The binder covers a largely helical face of a bacterial HEAT repeat domain-containing protein, where leucines, isoleucines and alanines lie among charged side chains.

The target sequence is: MSDRPDELKKLSEIAADMKLPSDIRRKAIEQLGAIYTHEALLVLLDIAANENLVNKDRDLALKQAREVIKKTSPQ

The starting binder, a minibinder of 88 residues, is: SLAYLYNLLVPPGTRSGYFYDVLILRELARENGEEFERFAREDPEKAAAFRARQARRAKRALRQVRRLLRRLLRRWVAAGGGEPPAVA

Modelled complex:
């Protein structure tokens, strides 16, 4: 039996799939931001760095990444 | 140090919205992860509880997105798009 799918990997694949409707891609980015882990933060930053995505999605990924850093920063 | 790196990579009068924002935030993310690792060494039980809580958040997050995706794919099929592809 293989390991279960990585939830973050699945969310990242959905966010990067330009064949999917924009509502789904944006939902995946928003949900990544709601996890508040270091790993989800790294995924958000990979989305923001992805030049194949529309700027609106890249901007949302940056916004979510900043919120995660703010909520998880000790100072 | 982040201010130093920013000035080295982005000369005065030049701006890039994504490359340098991502670079700076990646460095902050690295510091965040190192701080959690120090916390986890000091209090392994609280770190495990935090990880368990975050694992539940990740499962819930994926479930919400998959629910929306399945709803949209069913609408596609109802509109004559054929059998929906399997949700990976």
């Amino acid at each position: 039996m293989s390991d279960r799918p990585d939830e973050l990997k699945k969310l990242s694949e959905i966010a990067a799939d330009m064949k999917l409707p924009s509502d789904i891609r944006r939902k995946a980015i928003e949900q990544l931001g709601a996890i508040y882990t270091h790993e989800a933060l790294l995924v958000l930053l990979d989305i923001a760095a992805n030049e194949n995505l529309v700027n609106k999605d890249r901007d949302l990924a940056l916004k979510q990444a900043r919120e995660v850093i703010k909520k998880t920063s000790p100072q | 140090s982040l201010a130093y790196l920013y000035n080295l990579l982005v000369p005065p009068g030049t701006r890039s919205g994504y490359f340098y924002d991502v670079l700076i935030l990646r460095e902050l993310a690295r510091e965040n992860g190192e701080e959690f690792e120090r916390f986890a060494r000091e209090d392994p039980e609280k770190a495990a509880a935090f990880r368990a809580r975050q694992a539940r958040r990740a499962k819930r997050a994926l479930r919400q997105v998959r629910r929306l995706l399945r709803r949209l794919l069913r609408r596609w099929v109802a509109a004559g798009g054929g059998e929906p592809p399997a949700v990976a």

The binder's second helix runs along target Leu41, Leu45, Leu62 and Ile69, while its third lies against target Leu11, Ile14, Ile24 and Ile35. Every structure here, and every gain, loss or lack of change, is a computational estimate rather than a measurement. Each variant carries one substitution and is compared with the reference, the best design up to that point.

What happens with Arg26Ile, when binder Arg26 rests on target Leu45 and forms a salt bridge with Asp46? The modelled interface deteriorates, so the starting design remains the reference. Isoleucine only grazes Leu45, and binder Ala58 also loses contact with target Ile35. Arginine probably suits this spot because its long stem covers the leucine while its charged tip meets the aspartate.

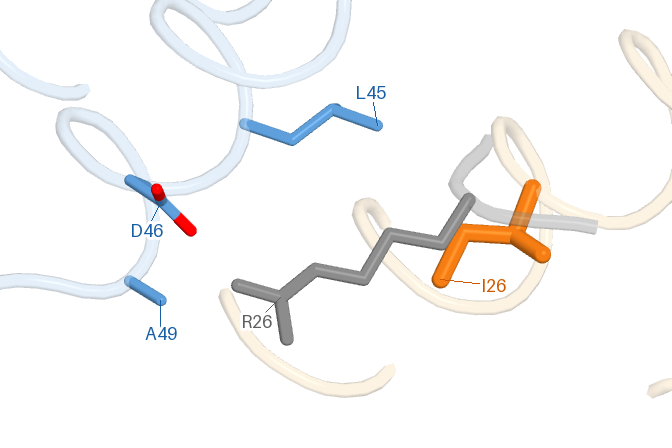
Arg26Ile beside target Leu45, Asp46 and Ala49, with the old side chain gray, the new one orange and target residues blue. Each close-up shows one of several predicted models, with close polar atoms joined by dashes; the discussion ignores those that don't recur across predictions.

Binder Gly33 lies just within reach of target His38, so what does Gly33His do? It improves the modelled interface, and this variant becomes the reference. The new histidine packs against His38, although binder Asn32 gives up its hydrogen bond to the backbone of target Thr72. The likely benefit is a ring covering surface that glycine, with no side chain, leaves open.

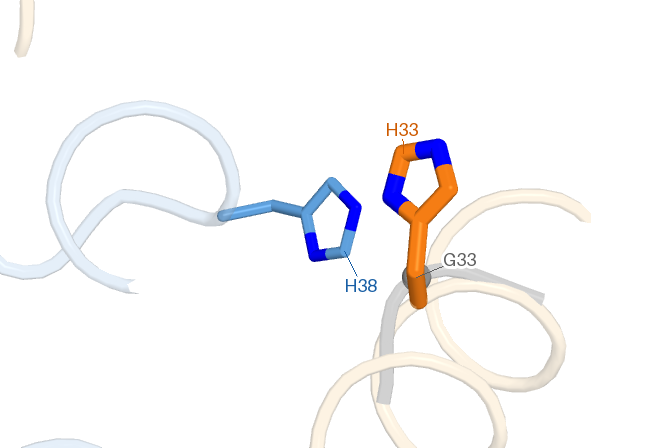
Gly33His with target His38.

How does Tyr18Ile fare, given that binder Tyr18 lies against target Asn55, Arg58, Asp59 and Leu62 and hydrogen-bonds to Asp59 and the Asn55 backbone? The modelled interface is about the same, and tyrosine stays. Isoleucine lacks those hydrogen bonds but packs against Ala48, Arg58 and Leu62. Nonpolar contact may compensate for the missing polar ones.

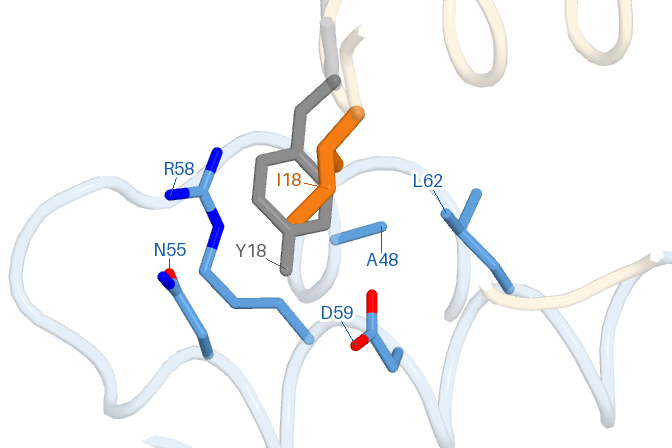
Tyr18Ile among target Ala48, Asn55, Arg58, Asp59 and Leu62.

What follows from Leu25Phe, where binder Leu25 nestles against target Leu45, Arg66 and Ile69? There is no appreciable change, and the reference keeps leucine. The ring retains these partners and also reaches target Leu62, while binder Asp21 loses its salt bridge to target Arg66. The site seems to accept a larger hydrophobic residue without rewarding it.

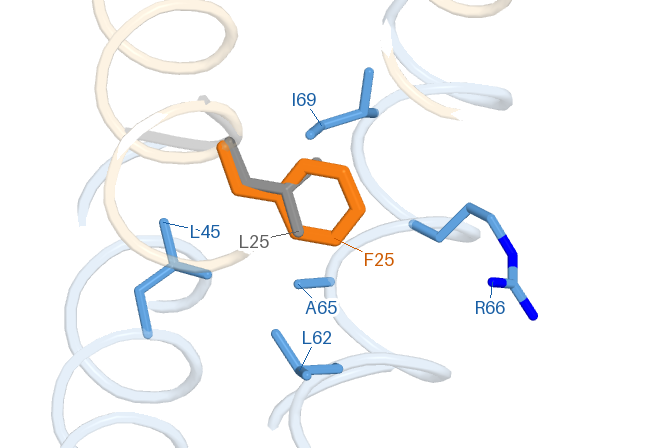
Leu25Phe among target Leu45, Leu62, Ala65, Arg66 and Ile69.

Binder Val65 sits among target Leu11, Ile14, Lys27, Ala28 and Gln31; what is the effect of Val65Asp? The modelled interface deteriorates, and the substitution is dropped. Of those partners, aspartate keeps only Gln31, with which it makes a hydrogen bond involving the backbone. The whole binder shifts, trading contacts along its third helix. A mostly nonpolar pocket probably cannot repay the cost of stripping water from a carboxylate.

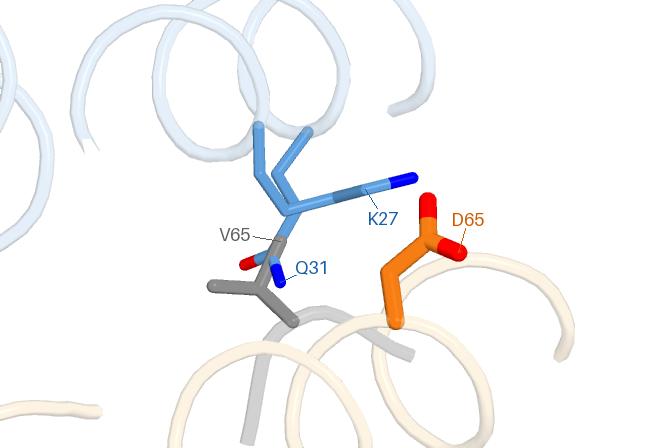
Val65Asp near target Lys27 and Gln31, with the old binder laid onto the new pose.

What about Leu72Tyr, at a position where the binder's leucine leans on target Ile24? Here the modelled interface improves, and the new reference carries Tyr72 along with His33. Tyrosine packs against the same isoleucine. Its broad ring may cover that residue better, but the contacts alone do not explain the gain.

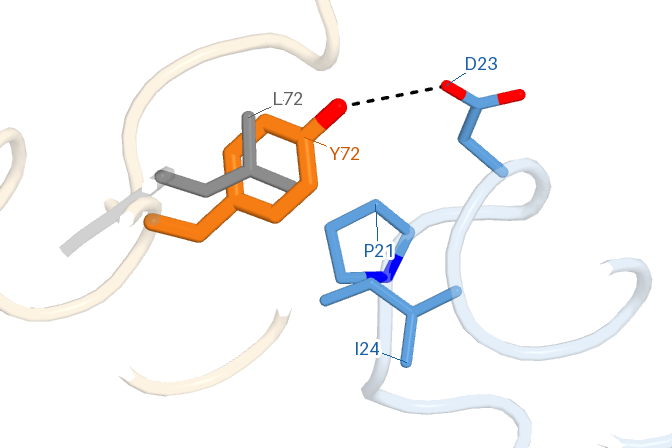
Leu72Tyr near target Pro21, Asp23 and Ile24.

Binder Arg15 makes glancing contact with target Glu51, so how does the charge reversal Arg15Glu turn out? It leaves the modelled interface essentially unchanged and is not kept. The glutamate forms a salt bridge with target Arg58 but also sits near the like charge of Glu51. Attraction and repulsion plausibly cancel.

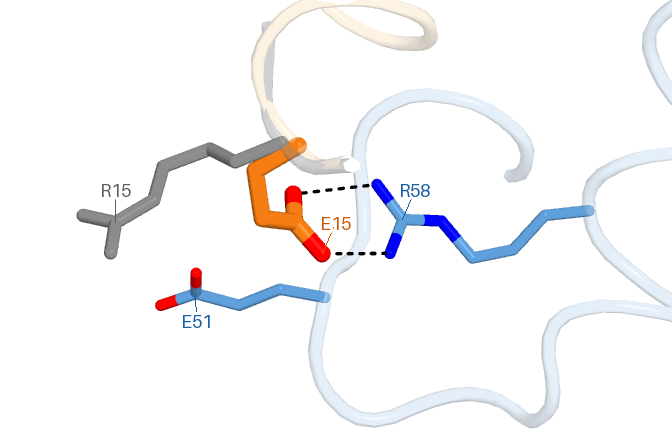
Arg15Glu with target Glu51 and Arg58.

What does Leu62Asn bring, when binder Leu62 lies against target Glu7, Lys10 and Leu11? The result is a deterioration of the modelled interface, so leucine remains. Asparagine still meets Glu7 and Lys10 but no longer Leu11. Elsewhere, binder Lys59 loses a salt bridge to target Glu7, and binder Gln64 gains a hydrogen bond to target Gln31. Losing nonpolar contact with Leu11 is a likely cause.

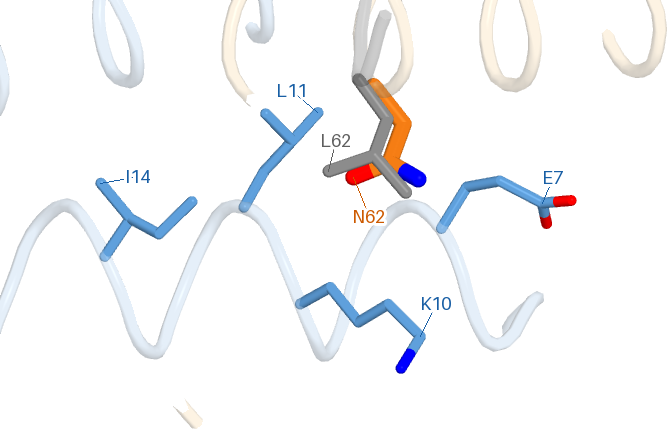
Leu62Asn beside target Glu7, Lys10, Leu11 and Ile14.

Where binder Leu28 rests on target Ile69, what comes of Leu28Glu? The modelled interface holds steady, and the reference stands. Glutamate hardly reaches Ile69, while binder Arg57 gains a hydrogen bond to the backbone of target Ala34. The leucine's contact may be peripheral enough to give up cheaply.

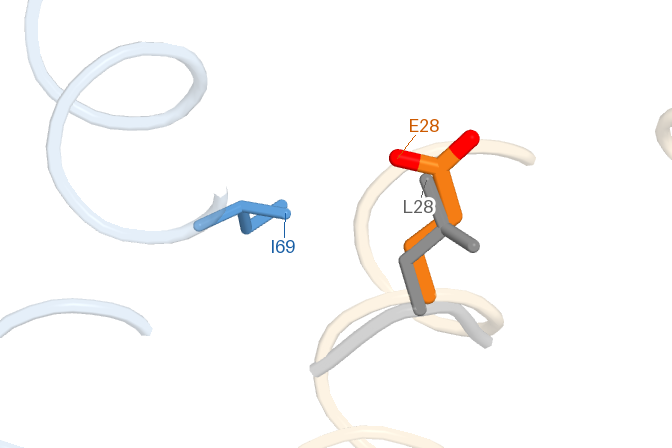
Leu28Glu with target Ile69.

How does Leu62Ala compare with the binder's leucine, which spans target Glu7, Lys10 and Leu11? With alanine, the modelled interface deteriorates, and the variant is set aside. The small side chain touches only Glu7, and the neighbouring Lys59 salt bridge again disappears. Alanine is nonpolar, so this result and the asparagine one together suggest that reaching Leu11 matters, beyond simply avoiding a polar group.

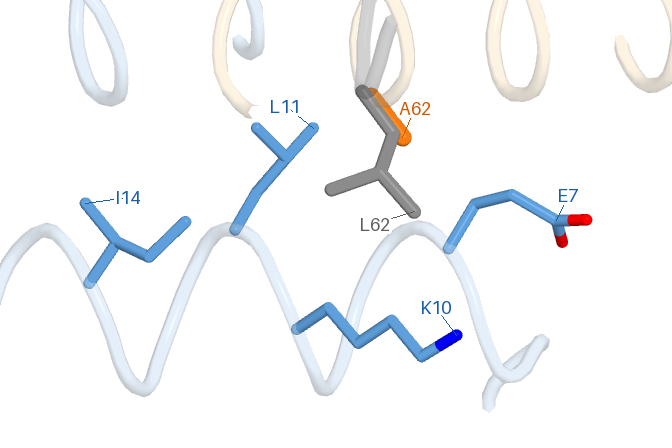
Leu62Ala beside target Glu7, Lys10, Leu11 and Ile14.

Binder Asp21 touches target Leu62 and pairs with target Arg66; what does Asp21Asn change? Overall the modelled interface is little altered, and aspartate is retained. Asparagine keeps the leucine contact without the salt bridge, and binder Pro12 now meets target Asp59 and Leu62. Either the charge pair contributes little or the proline contacts offset its loss.

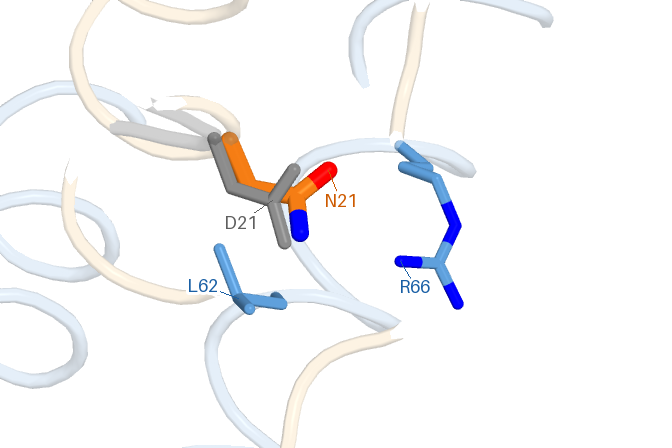
Asp21Asn with target Leu62 and Arg66.

What is the outcome of Gln64His, given that binder Gln64 lies against target Gln31? The modelled interface neither improves nor deteriorates noticeably, so glutamine stays. Histidine touches both Gln31 and Lys27, and binder Arg66 packs against target Lys10, while the Lys59 salt bridge is lost. Extra contact with these flexible polar side chains appears to bring little net benefit.

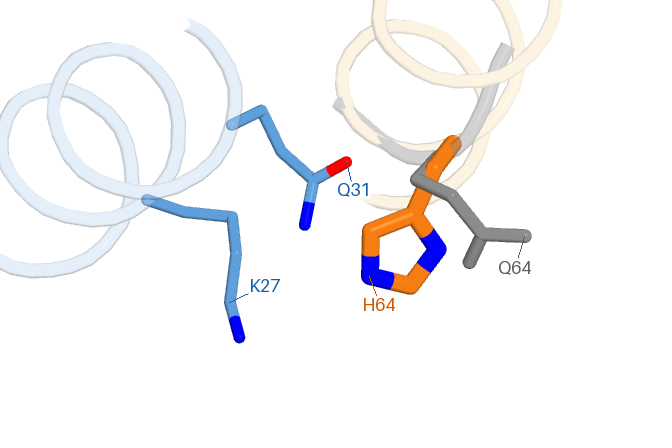
Gln64His with target Lys27 and Gln31.

And what of Asp21Glu, which lengthens the binder side chain that contacts target Leu62 and forms a salt bridge with Arg66? The modelled interface stays level, as the reference continues with aspartate. Glutamate preserves both interactions. Since asparagine is also tolerated, neither exact length nor charge seems decisive here.

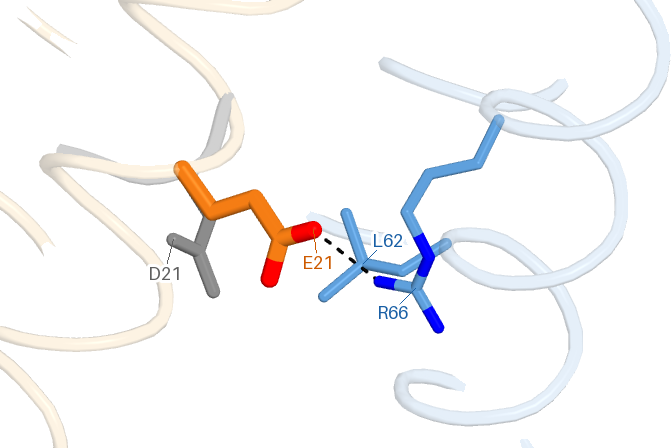
Asp21Glu with target Leu62 and Arg66.

How does Leu62Trp play out in the space binder Leu62 occupies against target Glu7, Lys10 and Leu11? It makes no real difference to the modelled interface and is not adopted. Tryptophan keeps all these partners, which fits the idea that the position needs enough nonpolar bulk to reach Leu11. The Lys59 salt bridge vanishes here too, so its loss alone is unlikely to explain the asparagine and alanine results, though a close approach of like charges, binder Arg66 and target Lys10, is also relieved.

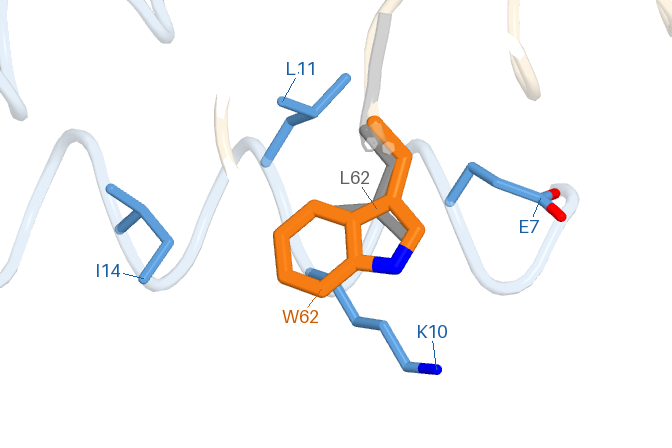
Leu62Trp beside target Glu7, Lys10, Leu11 and Ile14.

Binder Ala29, in the second helix, sits against target Leu41, so what results from Ala29Pro? The modelled interface deteriorates sharply, and alanine is kept. Proline merely brushes His38, Leu41 and Ile69. Nearby, binder Leu28, Asn32 and Glu35 lose their respective contacts with target Ile69, Thr72 and Pro74. Proline cannot donate a backbone hydrogen bond, so it probably distorts the helix and displaces its neighbours.

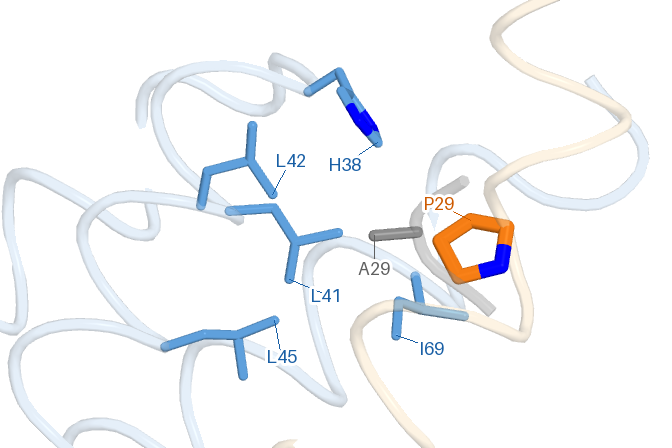
Ala29Pro among target His38, Leu41, Leu42, Leu45 and Ile69.

What happens when Leu28Met replaces the binder leucine that touches target Ile69? The modelled interface is much as before, and so the reference is unchanged. Methionine maintains the Ile69 contact, while the distant Lys59 salt bridge drops out. With glutamate tolerated too, this position appears undemanding.

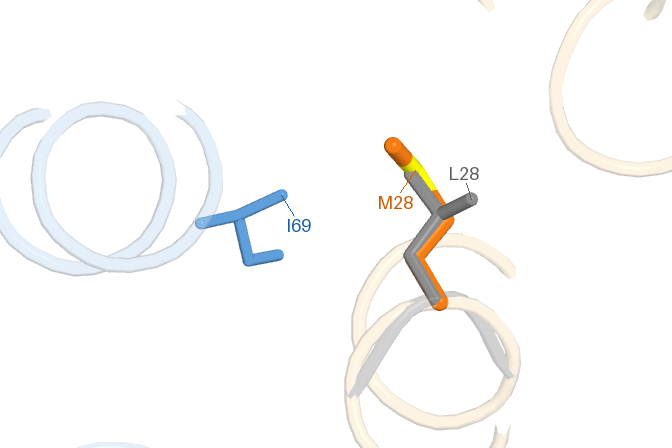
Leu28Met with target Ile69.

Binder Leu68 packs against target Ile24 and Lys27; how does Leu68Phe fare? The modelled interface deteriorates, leaving leucine in place. Phenylalanine keeps Lys27 but loses Ile24. Elsewhere, binder Gln54 gains a hydrogen bond to the backbone of target Tyr36, and the Lys59 salt bridge is lost. The rigid ring probably cannot settle against Ile24 as the branched leucine does.

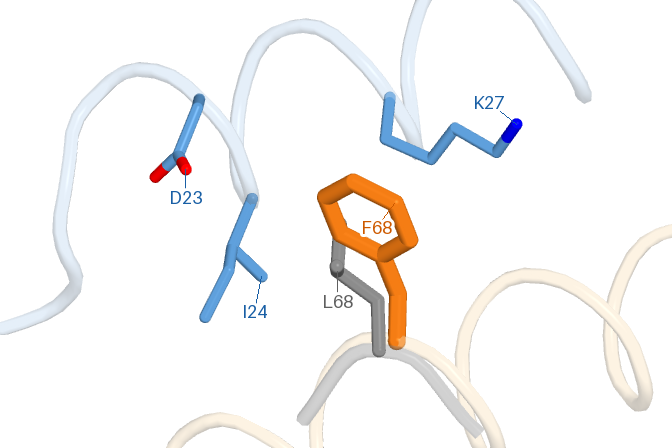
Leu68Phe near target Asp23, Ile24 and Lys27.

The best design overall carries Gly33His and Leu72Tyr. Its modelled interface is greatly improved over the start and is predicted with confidence.

Its sequence is: SLAYLYNLLVPPGTRSGYFYDVLILRELARENHEEFERFAREDPEKAAAFRARQARRAKRALRQVRRLLRRYLRRWVAAGGGEPPAVA

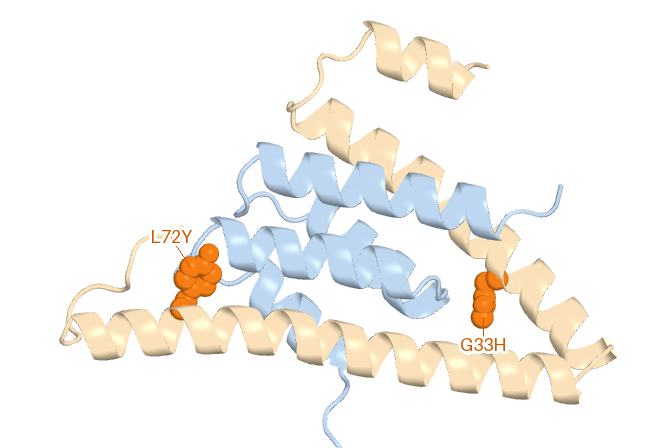
The whole final complex, with the target pale blue, the binder pale orange and the side chains that differ from the start as orange spheres.

Against this target, the predictions favor well-fitted nonpolar side chains along the binder's third helix: leucine or the bulkier tryptophan at 62 to reach target Leu11, valine at 65 in the pocket by target Leu11, Ile14 and Ala28, and leucine at 68 with tyrosine at 72 over target Ile24. Along the second helix, they favor arginine at 26 for target Leu45 and Asp46, alanine at 29 against target Leu41, and histidine at 33 against target His38. Binder positions 18 and 25 make broad contacts but accept the hydrophobic alternatives tried, while 15, 21, 28 and 64 appear permissive.

The predictions disfavor a small or polar residue at binder position 62, aspartate in the pocket at 65, phenylalanine at 68, isoleucine at 26 and, most strongly, proline within the helix at 29.